# Side-chain replacements in a minibinder against a HicB-like antitoxin

The target is a HicB-like antitoxin of toxin-antitoxin system domain-containing protein from Bryobacterales.

Target sequence: MEYFAKFEPDPDSGFVIEFPDFGWGVSQGDDEEDGRRMATDLLTTMVQEHIRTGKELPNPGKFRGPKYRLIRLPAIQGMKAELYLALRRSGMTKAQLARRIGISKDEVDRVLDLSRHTRVERLEAAFAALGKQITIAIQDAA

Starting minibinder: MATQAELQERLQSAVRELMRKGKTRELAAIAESLTPEDPSDGSEFRVVAYDRRGRVFYIRAPSPELAEAVIAELEAA

A model of the two together, with the target as the first chain:
Amino acid sequence: MEYFAKFEPDPDSGFVIEFPDFGWGVSQGDDEEDGRRMATDLLTTMVQEHIRTGKELPNPGKFRGPKYRLIRLPAIQGMKAELYLALRRSGMTKAQLARRIGISKDEVDRVLDLSRHTRVERLEAAFAALGKQITIAIQDAA
Amino acid sequence: MATQAELQERLQSAVRELMRKGKTRELAAIAESLTPEDPSDGSEFRVVAYDRRGRVFYIRAPSPELAEAVIAELEAA
């Protein structure tokens, strides 16, 4: 799960950071590394709010230029966001998913909550109930 | 005459400018004057902002009229 962030240079504070696809968040970072960390936190907050309110996640746009950086959710949070998309596409309700996995609806809500811990086995079971399988790819950072 | 998208963009821009100018104390004061008790938010217009210390501010306006008022207050700060 990844979106482009716009890093606008700020003479006094490093960068001001926004996500064009969302249009409702702003953060700041002191340098490139801090800015990426702050951008990741902002992205997590916006994605979590869309999941919490049952809203569709925006389609990731393509943005070019030296101010744009691709920001990826941390792996577990990214899997939860992907699970949310798979659930929406299936038309299955949270209650139906809960019955299929053998857990409570409250537990499905926790699985979809980016701020909560979830065991990978639970994510795998949830994806399997939707006819999906998690595969893992490791790529060079550069 | 302003559309929902135009008002949201103006709200976002007003918050961005305060952040860029380092006026986070002013932003915090405005956010606190507008903050409802309910963290759940069906607001038509909003911005979330994180300052460099990781403090979070929510700017919420449930109507176009309130959004215009909040934008004016942010721009005057």

All structures and binding outcomes here are computed predictions, with no affinity measurements behind them.

## Met19His

Binder Met19, in the first helix, packs against target Val26 and Gln28 and hydrogen-bonds to Gln28 through its backbone. Replacing it with histidine is predicted to be severely damaging. The complex cannot be modelled with confidence, but a rigid, polar ring probably suits this site less than a flexible, nonpolar chain. The starting sequence remains the best design so far.

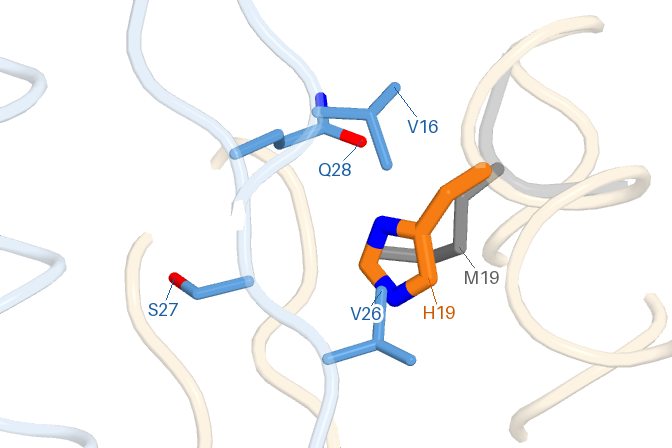
Met19His near target Val26, Ser27 and Gln28, with the old side chain gray, the new one orange and target residues blue. Only one of the repeated predictions is pictured each time, with dashes for its possible hydrogen bonds; a bond that most other predictions lack is treated as absent in the text.

## Arg46Phe, Val47Tyr and Asp51Ser

These replacements lie in the binder's first strand. Arg46 packs against target Trp24 and Glu49 and forms a salt bridge with the latter, while Val47 grazes Trp24 and Val26, and Asp51 grazes Gln28 and Met38. The candidate scores below the starting design and is dropped. Phe46 and Ser51 make no lasting contact, and Tyr47 only skims Trp24. Backbone hydrogen bonds to the target rearrange, suggesting disturbed strand pairing, though no single replacement can be blamed.

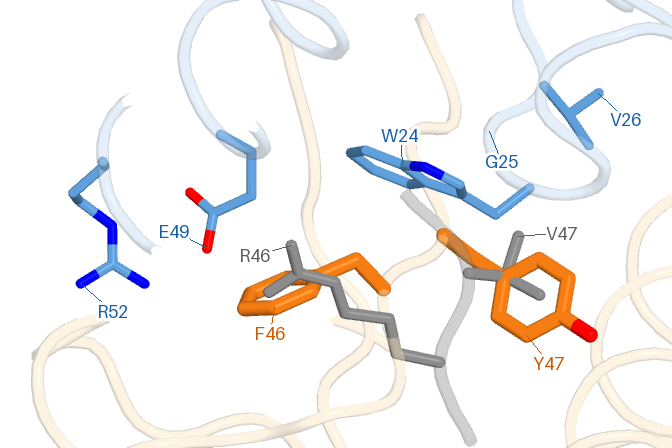
Arg46Phe and Val47Tyr near target Trp24, Val26 and Glu49.

## Arg46Pro, Tyr50Trp and Arg52Asp

Besides Arg46, this candidate changes binder Tyr50, which pairs with the backbone of target Val26 and Gln28, packs against Ser27, Met38, Leu42 and Thr45, and hydrogen-bonds to Thr45. It also changes loop residue Arg52, the salt-bridge partner of target Asp30. The combination is predicted to be damaging and is discarded. Pro46 still touches Trp24, but Trp50 and Asp52 disengage. Proline in a strand, a bulkier ring and a reversed charge could each contribute.

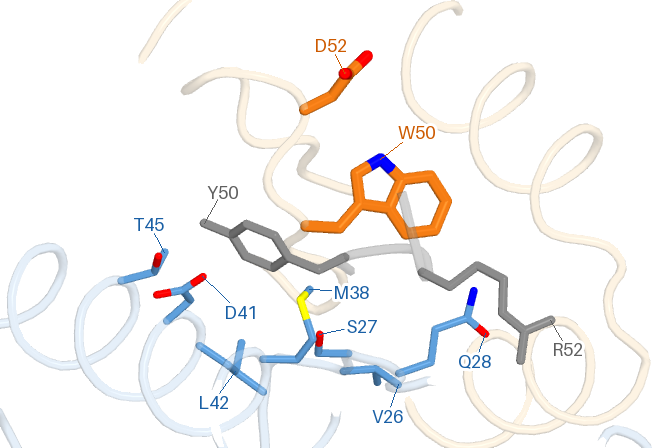
Tyr50Trp and Arg52Asp with target Val26, Gln28, Met38 and Leu42.

## Gln8Leu, Asp41Asn and Arg52Ile

Gln8, in the binder's first helix, hydrogen-bonds to the backbone of target Gly23. Binder loop residue Asp41 lightly touches target Glu49 and Arg52, and the binder's own Arg52 pairs with Asp30. This candidate scores far below the starting design and is not kept. No reliable binding arrangement emerges. Leucine and isoleucine cannot supply the original polar interactions, a plausible but untested cause.

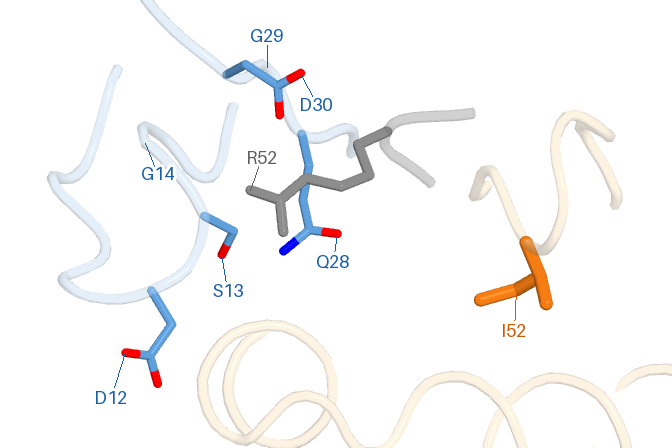
Arg52Ile, laid onto the earlier design's pose, near target Gln28, Gly29 and Asp30.

## Asp51Tyr

Binder Asp51 has only glancing contact with target Gln28 and Met38. Tyrosine here is predicted to be damaging, so aspartate stays. The ring is just as marginal to the interface, and although binder Tyr50 gains packing against target Asp41, the contacts do not explain the decline.

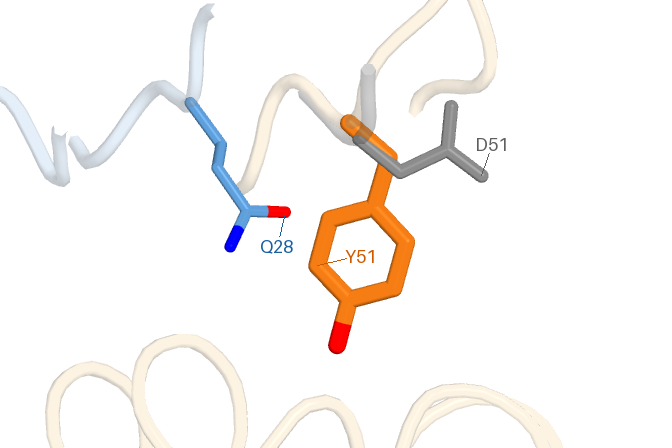
Asp51Tyr beside target Gln28.

## Arg16Tyr, Pro39Trp and Arg52Thr

Binder Arg16, in the first helix, packs against target Glu18 and forms a salt bridge with it. In the binder's loops, Pro39 brushes target Arg52, and Arg52 pairs with target Asp30. Together the replacements are predicted to be strongly damaging, and none is retained. Tyr16 packs against Glu8, Val16, Glu18 and Val26, Thr52 rests on Gln28 through Asp30, and Trp39 stays peripheral. The added packing apparently cannot make up for the lost salt bridges.

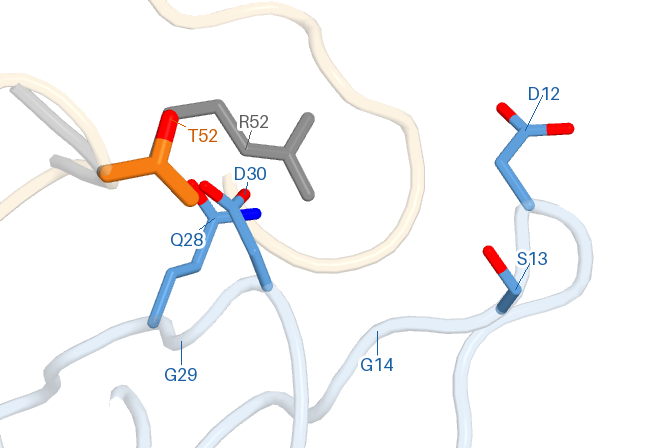
Arg52Thr near target Gln28, Gly29 and Asp30.

## Gln8Glu

This replacement puts a negative charge on the binder side chain that hydrogen-bonds to target Gly23. The candidate scores below the starting design and is set aside. Glu8 holds no stable contact. Glutamate has glutamine's shape but lacks its amide donor, which a backbone carbonyl would need.

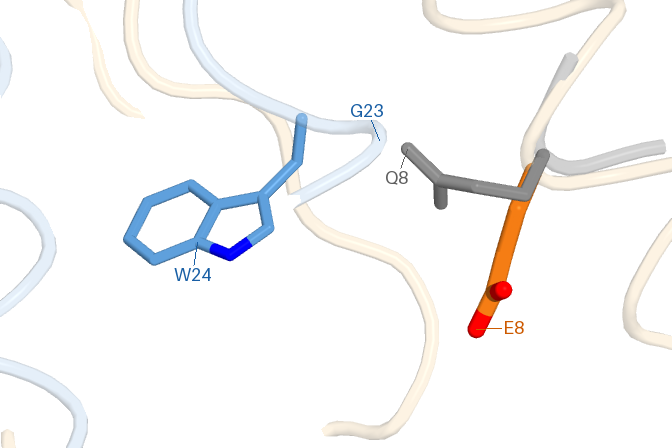
Gln8Glu near target Gly23 and Trp24.

## Arg52Phe

Here binder Arg52, the partner of target Asp30, changes alone. Phenylalanine is predicted to be damaging and is not adopted. The ring packs against Gln28 and Asp30 without a salt bridge, suggesting that this acidic patch favors a positive charge over nonpolar bulk.

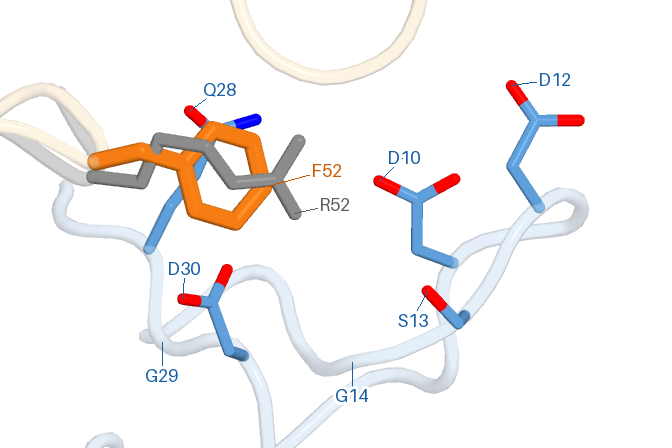
Arg52Phe among target Asp10, Gln28 and Asp30.

## Ala49Met

Binder Ala49, in the first strand, only grazes target Val26. With methionine, the candidate scores below the starting design, which stays in place. The longer chain makes no closer contact with Val26, and the interface offers no clear reason for the loss.

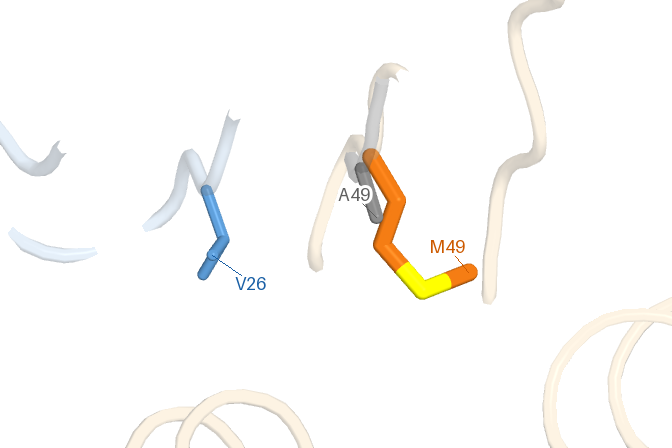
Ala49Met beside target Val26.

## Tyr58Arg

Binder Tyr58, in the second strand, makes faint contact with target Thr45. Arginine is predicted to be advantageous, and this candidate becomes the best design so far. Arg58 itself has no persistent target contact. Elsewhere, binder Arg20 gains packing against Asp10, while Arg46 stops packing against Glu49 and Tyr50 loses its hydrogen bond to Thr45. The contacts leave the gain unexplained, although extra positive charge may complement the acidic target surface.

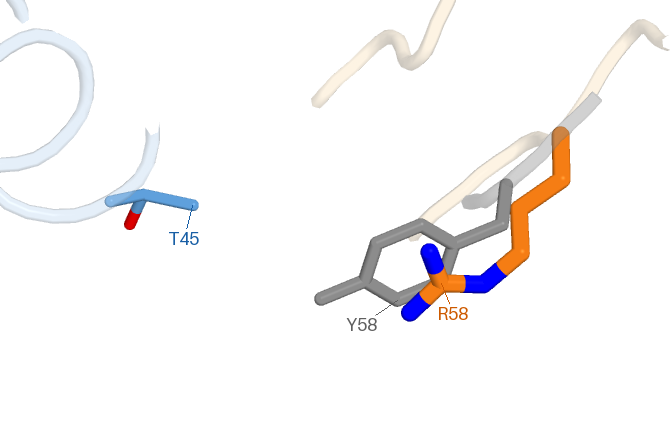
Tyr58Arg near target Thr45.

## Arg20Tyr

Binder Arg20, in the first helix, now packs against target Asp10 and Val16. Substituting tyrosine gives a candidate that scores below the best design so far and is dropped. Tyr20 keeps those contacts and adds Pro11, so the loss may reflect the removal of positive charge near Asp10.

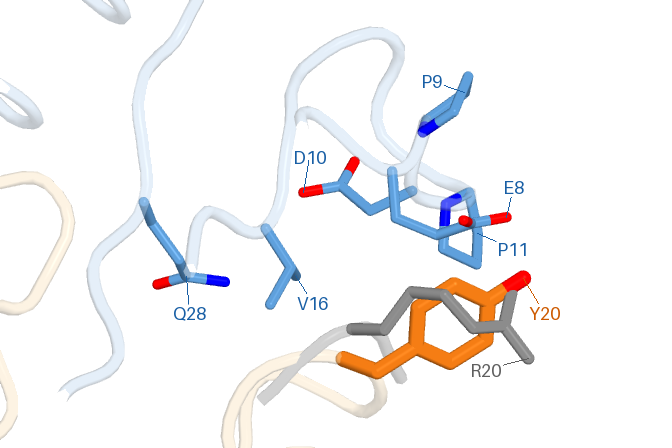
Arg20Tyr near target Asp10, Pro11 and Val16.

## Gln12Leu, Ala49Phe and Arg52Phe

Binder Gln12, in the first helix, hydrogen-bonds to target Glu18 and the Gly25 backbone and packs against Gly23 and Trp24. Ala49 skims Val26, while Arg52 now bridges Asp10 and Asp30 and rests on Gln28. The set is predicted to be highly damaging and is discarded. Leu12 keeps only the packing, Phe49 packs against Val26, and Phe52 hardly reaches Gln28. Binder residues 19 and 50 also lose backbone hydrogen bonds to Gln28. The loss of polar anchors probably outweighs the new nonpolar contact.

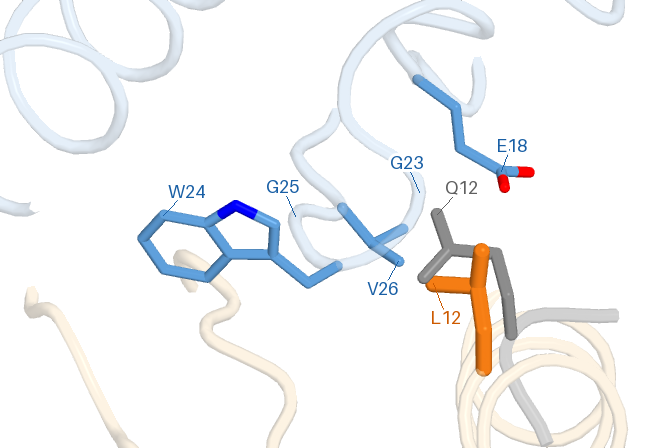
Gln12Leu near target Glu18, Gly23, Trp24 and Gly25.

## Gln8Val

Valine replaces the binder glutamine that hydrogen-bonds to target Gly23. The result scores far below the best design so far, so Gln8 stays. Val8 only brushes Gly23, and binder Arg20 loses contact with Asp10. Like glutamate, valine has no side-chain donor, and its branching is also unfavorable in a helix.

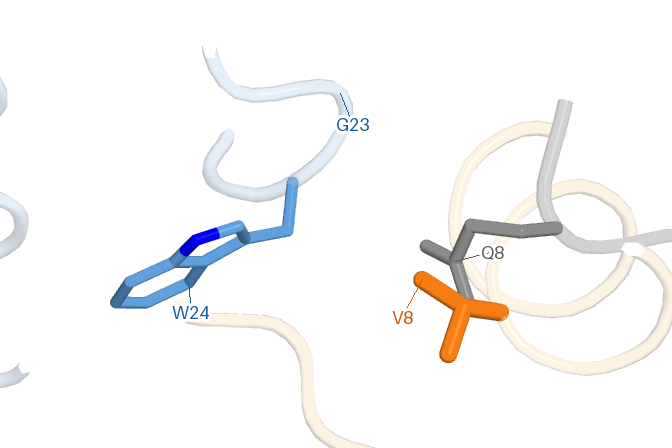
Gln8Val near target Gly23 and Trp24.

## Gln8Met, Arg20Phe and Val48Arg

This candidate changes binder Gln8, bonded to target Gly23, and Arg20, packed against Asp10 and Val16. It also changes first-strand Val48, which pairs with the backbone of Trp24 and Val26 and packs against Trp24. The combination is predicted to be severely damaging and is not kept. Met8 packs against Trp24, Phe20 adds Glu8, and Arg48 keeps the pairing while gaining Thr45 contact and a salt bridge to Glu49. The missing Gly23 bond and charge at position 20 may be responsible, so Arg48 cannot be judged separately.

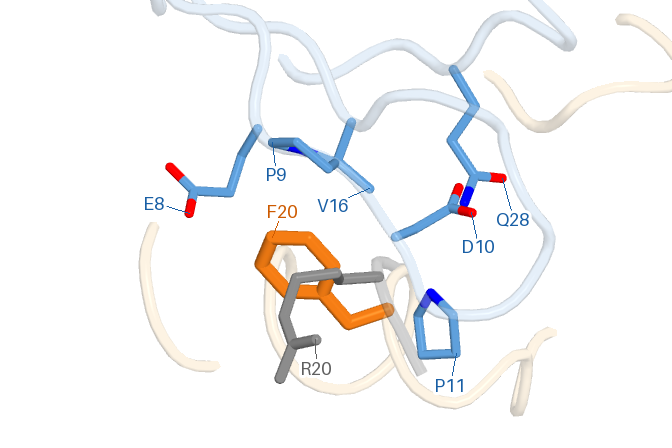
Arg20Phe near target Glu8, Asp10 and Val16.

## Arg46Lys

Binder Arg46 currently packs against target Trp24 and forms a salt bridge with Glu49. Lysine is predicted to be tolerated, with essentially no change, and the best design so far keeps arginine. Lys46 reproduces both interactions, as expected of another long, positive side chain.

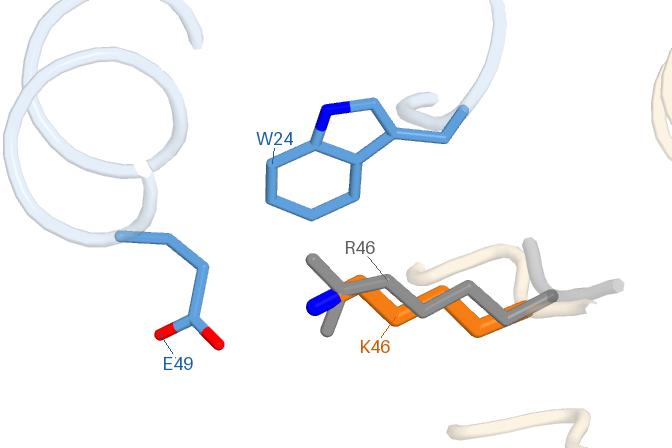
Arg46Lys with target Trp24 and Glu49.

## Arg20Ser

Serine shortens the binder side chain lying against target Asp10 and Val16. This candidate scores below the best design so far and is set aside. Ser20 makes only slight contact with Val16 and Gln28. Since both smaller and aromatic residues fare worse, arginine's combination of reach and charge seems to matter.

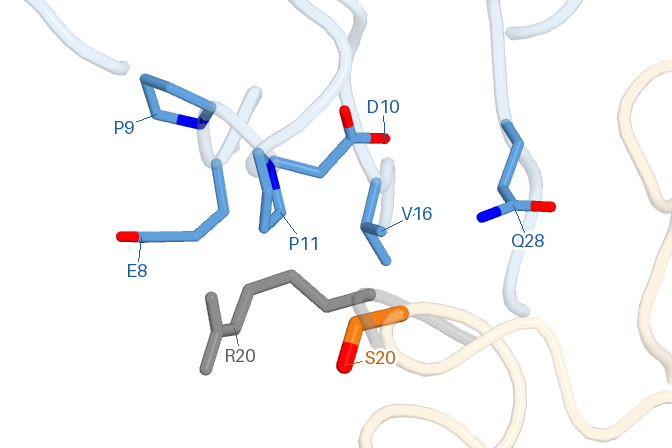
Arg20Ser near target Asp10, Val16 and Gln28.

## Met19Leu, Ser43Pro and Tyr50Ile

Binder Met19 packs against target Val26 and Gln28, and loop residue Ser43 has no regular target contact. Tyr50 pairs with the Val26 and Gln28 backbone and packs against Ser27, Leu42 and Thr45. These replacements are predicted to be advantageous, and all enter the best design so far. Leu19 adds packing against Ser27. Ile50 preserves the pairing, adds a backbone hydrogen bond to Ser27 and packs against Met38 and Leu42, while Pro43 stays off the interface. Aliphatic side chains may fit these surfaces better, but the individual contributions are unresolved.

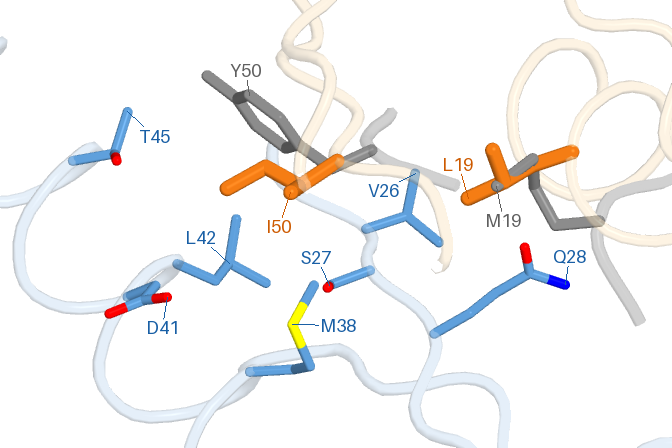
Tyr50Ile and Met19Leu with target Val26, Ser27, Gln28, Met38 and Leu42.

## Arg46Gln

Binder Arg46 still forms its salt bridge with target Glu49, but now lies close to the positive target residues Arg52 and Lys55. With glutamine, the candidate scores above the best design so far and takes its place. Gln46 packs against Trp24, and binder Asp38 gains a salt bridge to target Arg52, despite also approaching Glu49. Relief of charge repulsion plausibly outweighs the lost salt bridge.

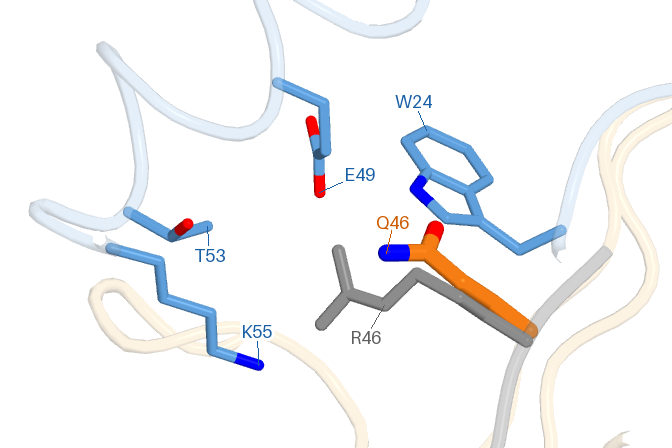
Arg46Gln near target Trp24, Glu49 and Lys55.

## Leu19Ile, Gln46Ile and Ile50Val

Binder Leu19 packs against target Val26 through Gln28, Gln46 against Trp24, and Ile50 against Met38 and Leu42. Although all the new residues are aliphatic, their exact shapes differ, and the candidate is predicted to be strongly damaging and is dropped. Ile46 keeps Trp24, but Ile19 loses Ser27. Val50 loses Leu42, and its backbone bonds to Ser27 in place of Gln28. Shorter reach at position 50 and altered branching at 19 may loosen the fit, though neither is tested alone.

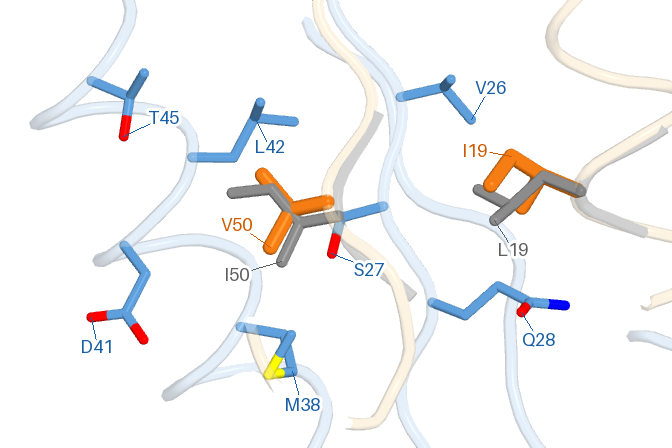
Ile50Val and Leu19Ile with target Val26, Ser27, Gln28, Met38 and Leu42.

## The final design and the target's preferences

The best design overall carries Met19Leu, Ser43Pro, Arg46Gln, Tyr50Ile and Tyr58Arg. It scores far above the starting design, and its interface is predicted with confidence.

Final sequence: MATQAELQERLQSAVRELLRKGKTRELAAIAESLTPEDPSDGPEFQVVAIDRRGRVFRIRAPSPELAEAVIAELEAA

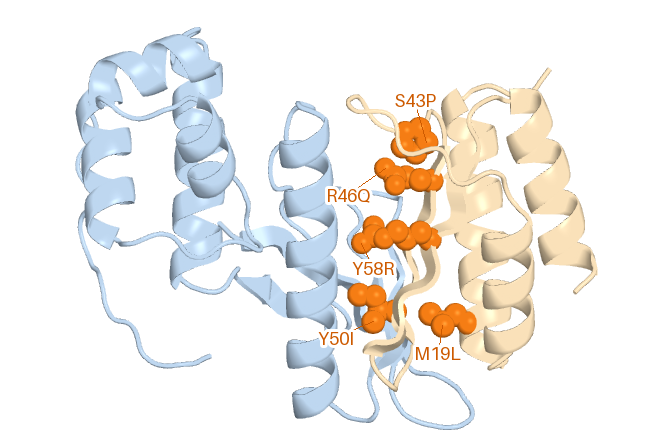
The final complex, with the target pale blue, the binder pale orange and side chains that differ from the start as orange spheres.

The predictions favor a binder strand that pairs, through Val48 and Ile50, with the backbone of target Trp24, Val26 and Gln28. Medium-sized aliphatic side chains suit this core: Val48 against Trp24 and Thr45, Ile50 against Met38 and Leu42, and helical Leu19 against Val26 through Gln28.

Around the core, the models favor specific polar partners. Binder Gln8 bonds to target Gly23, and Gln12 to Glu18 and Gly25. Arg16 pairs with Glu18, and Arg52 with Asp10 and Asp30. Arginine is also preferred at binder positions 20 and 58, though neither holds a contact in the final model. Near target Arg52 and Lys55, neutral Gln46 is favored, alongside a binder loop that engages them through the Asp38 side chain and the Pro39 and Asp41 backbone.

The predictions argue against histidine at binder position 19, removing the donor at 8, giving up the positive charge at 20 or 52, and enlarging the marginal residues 49 and 51. On this target, extra packing is not expected to compensate for a lost polar anchor.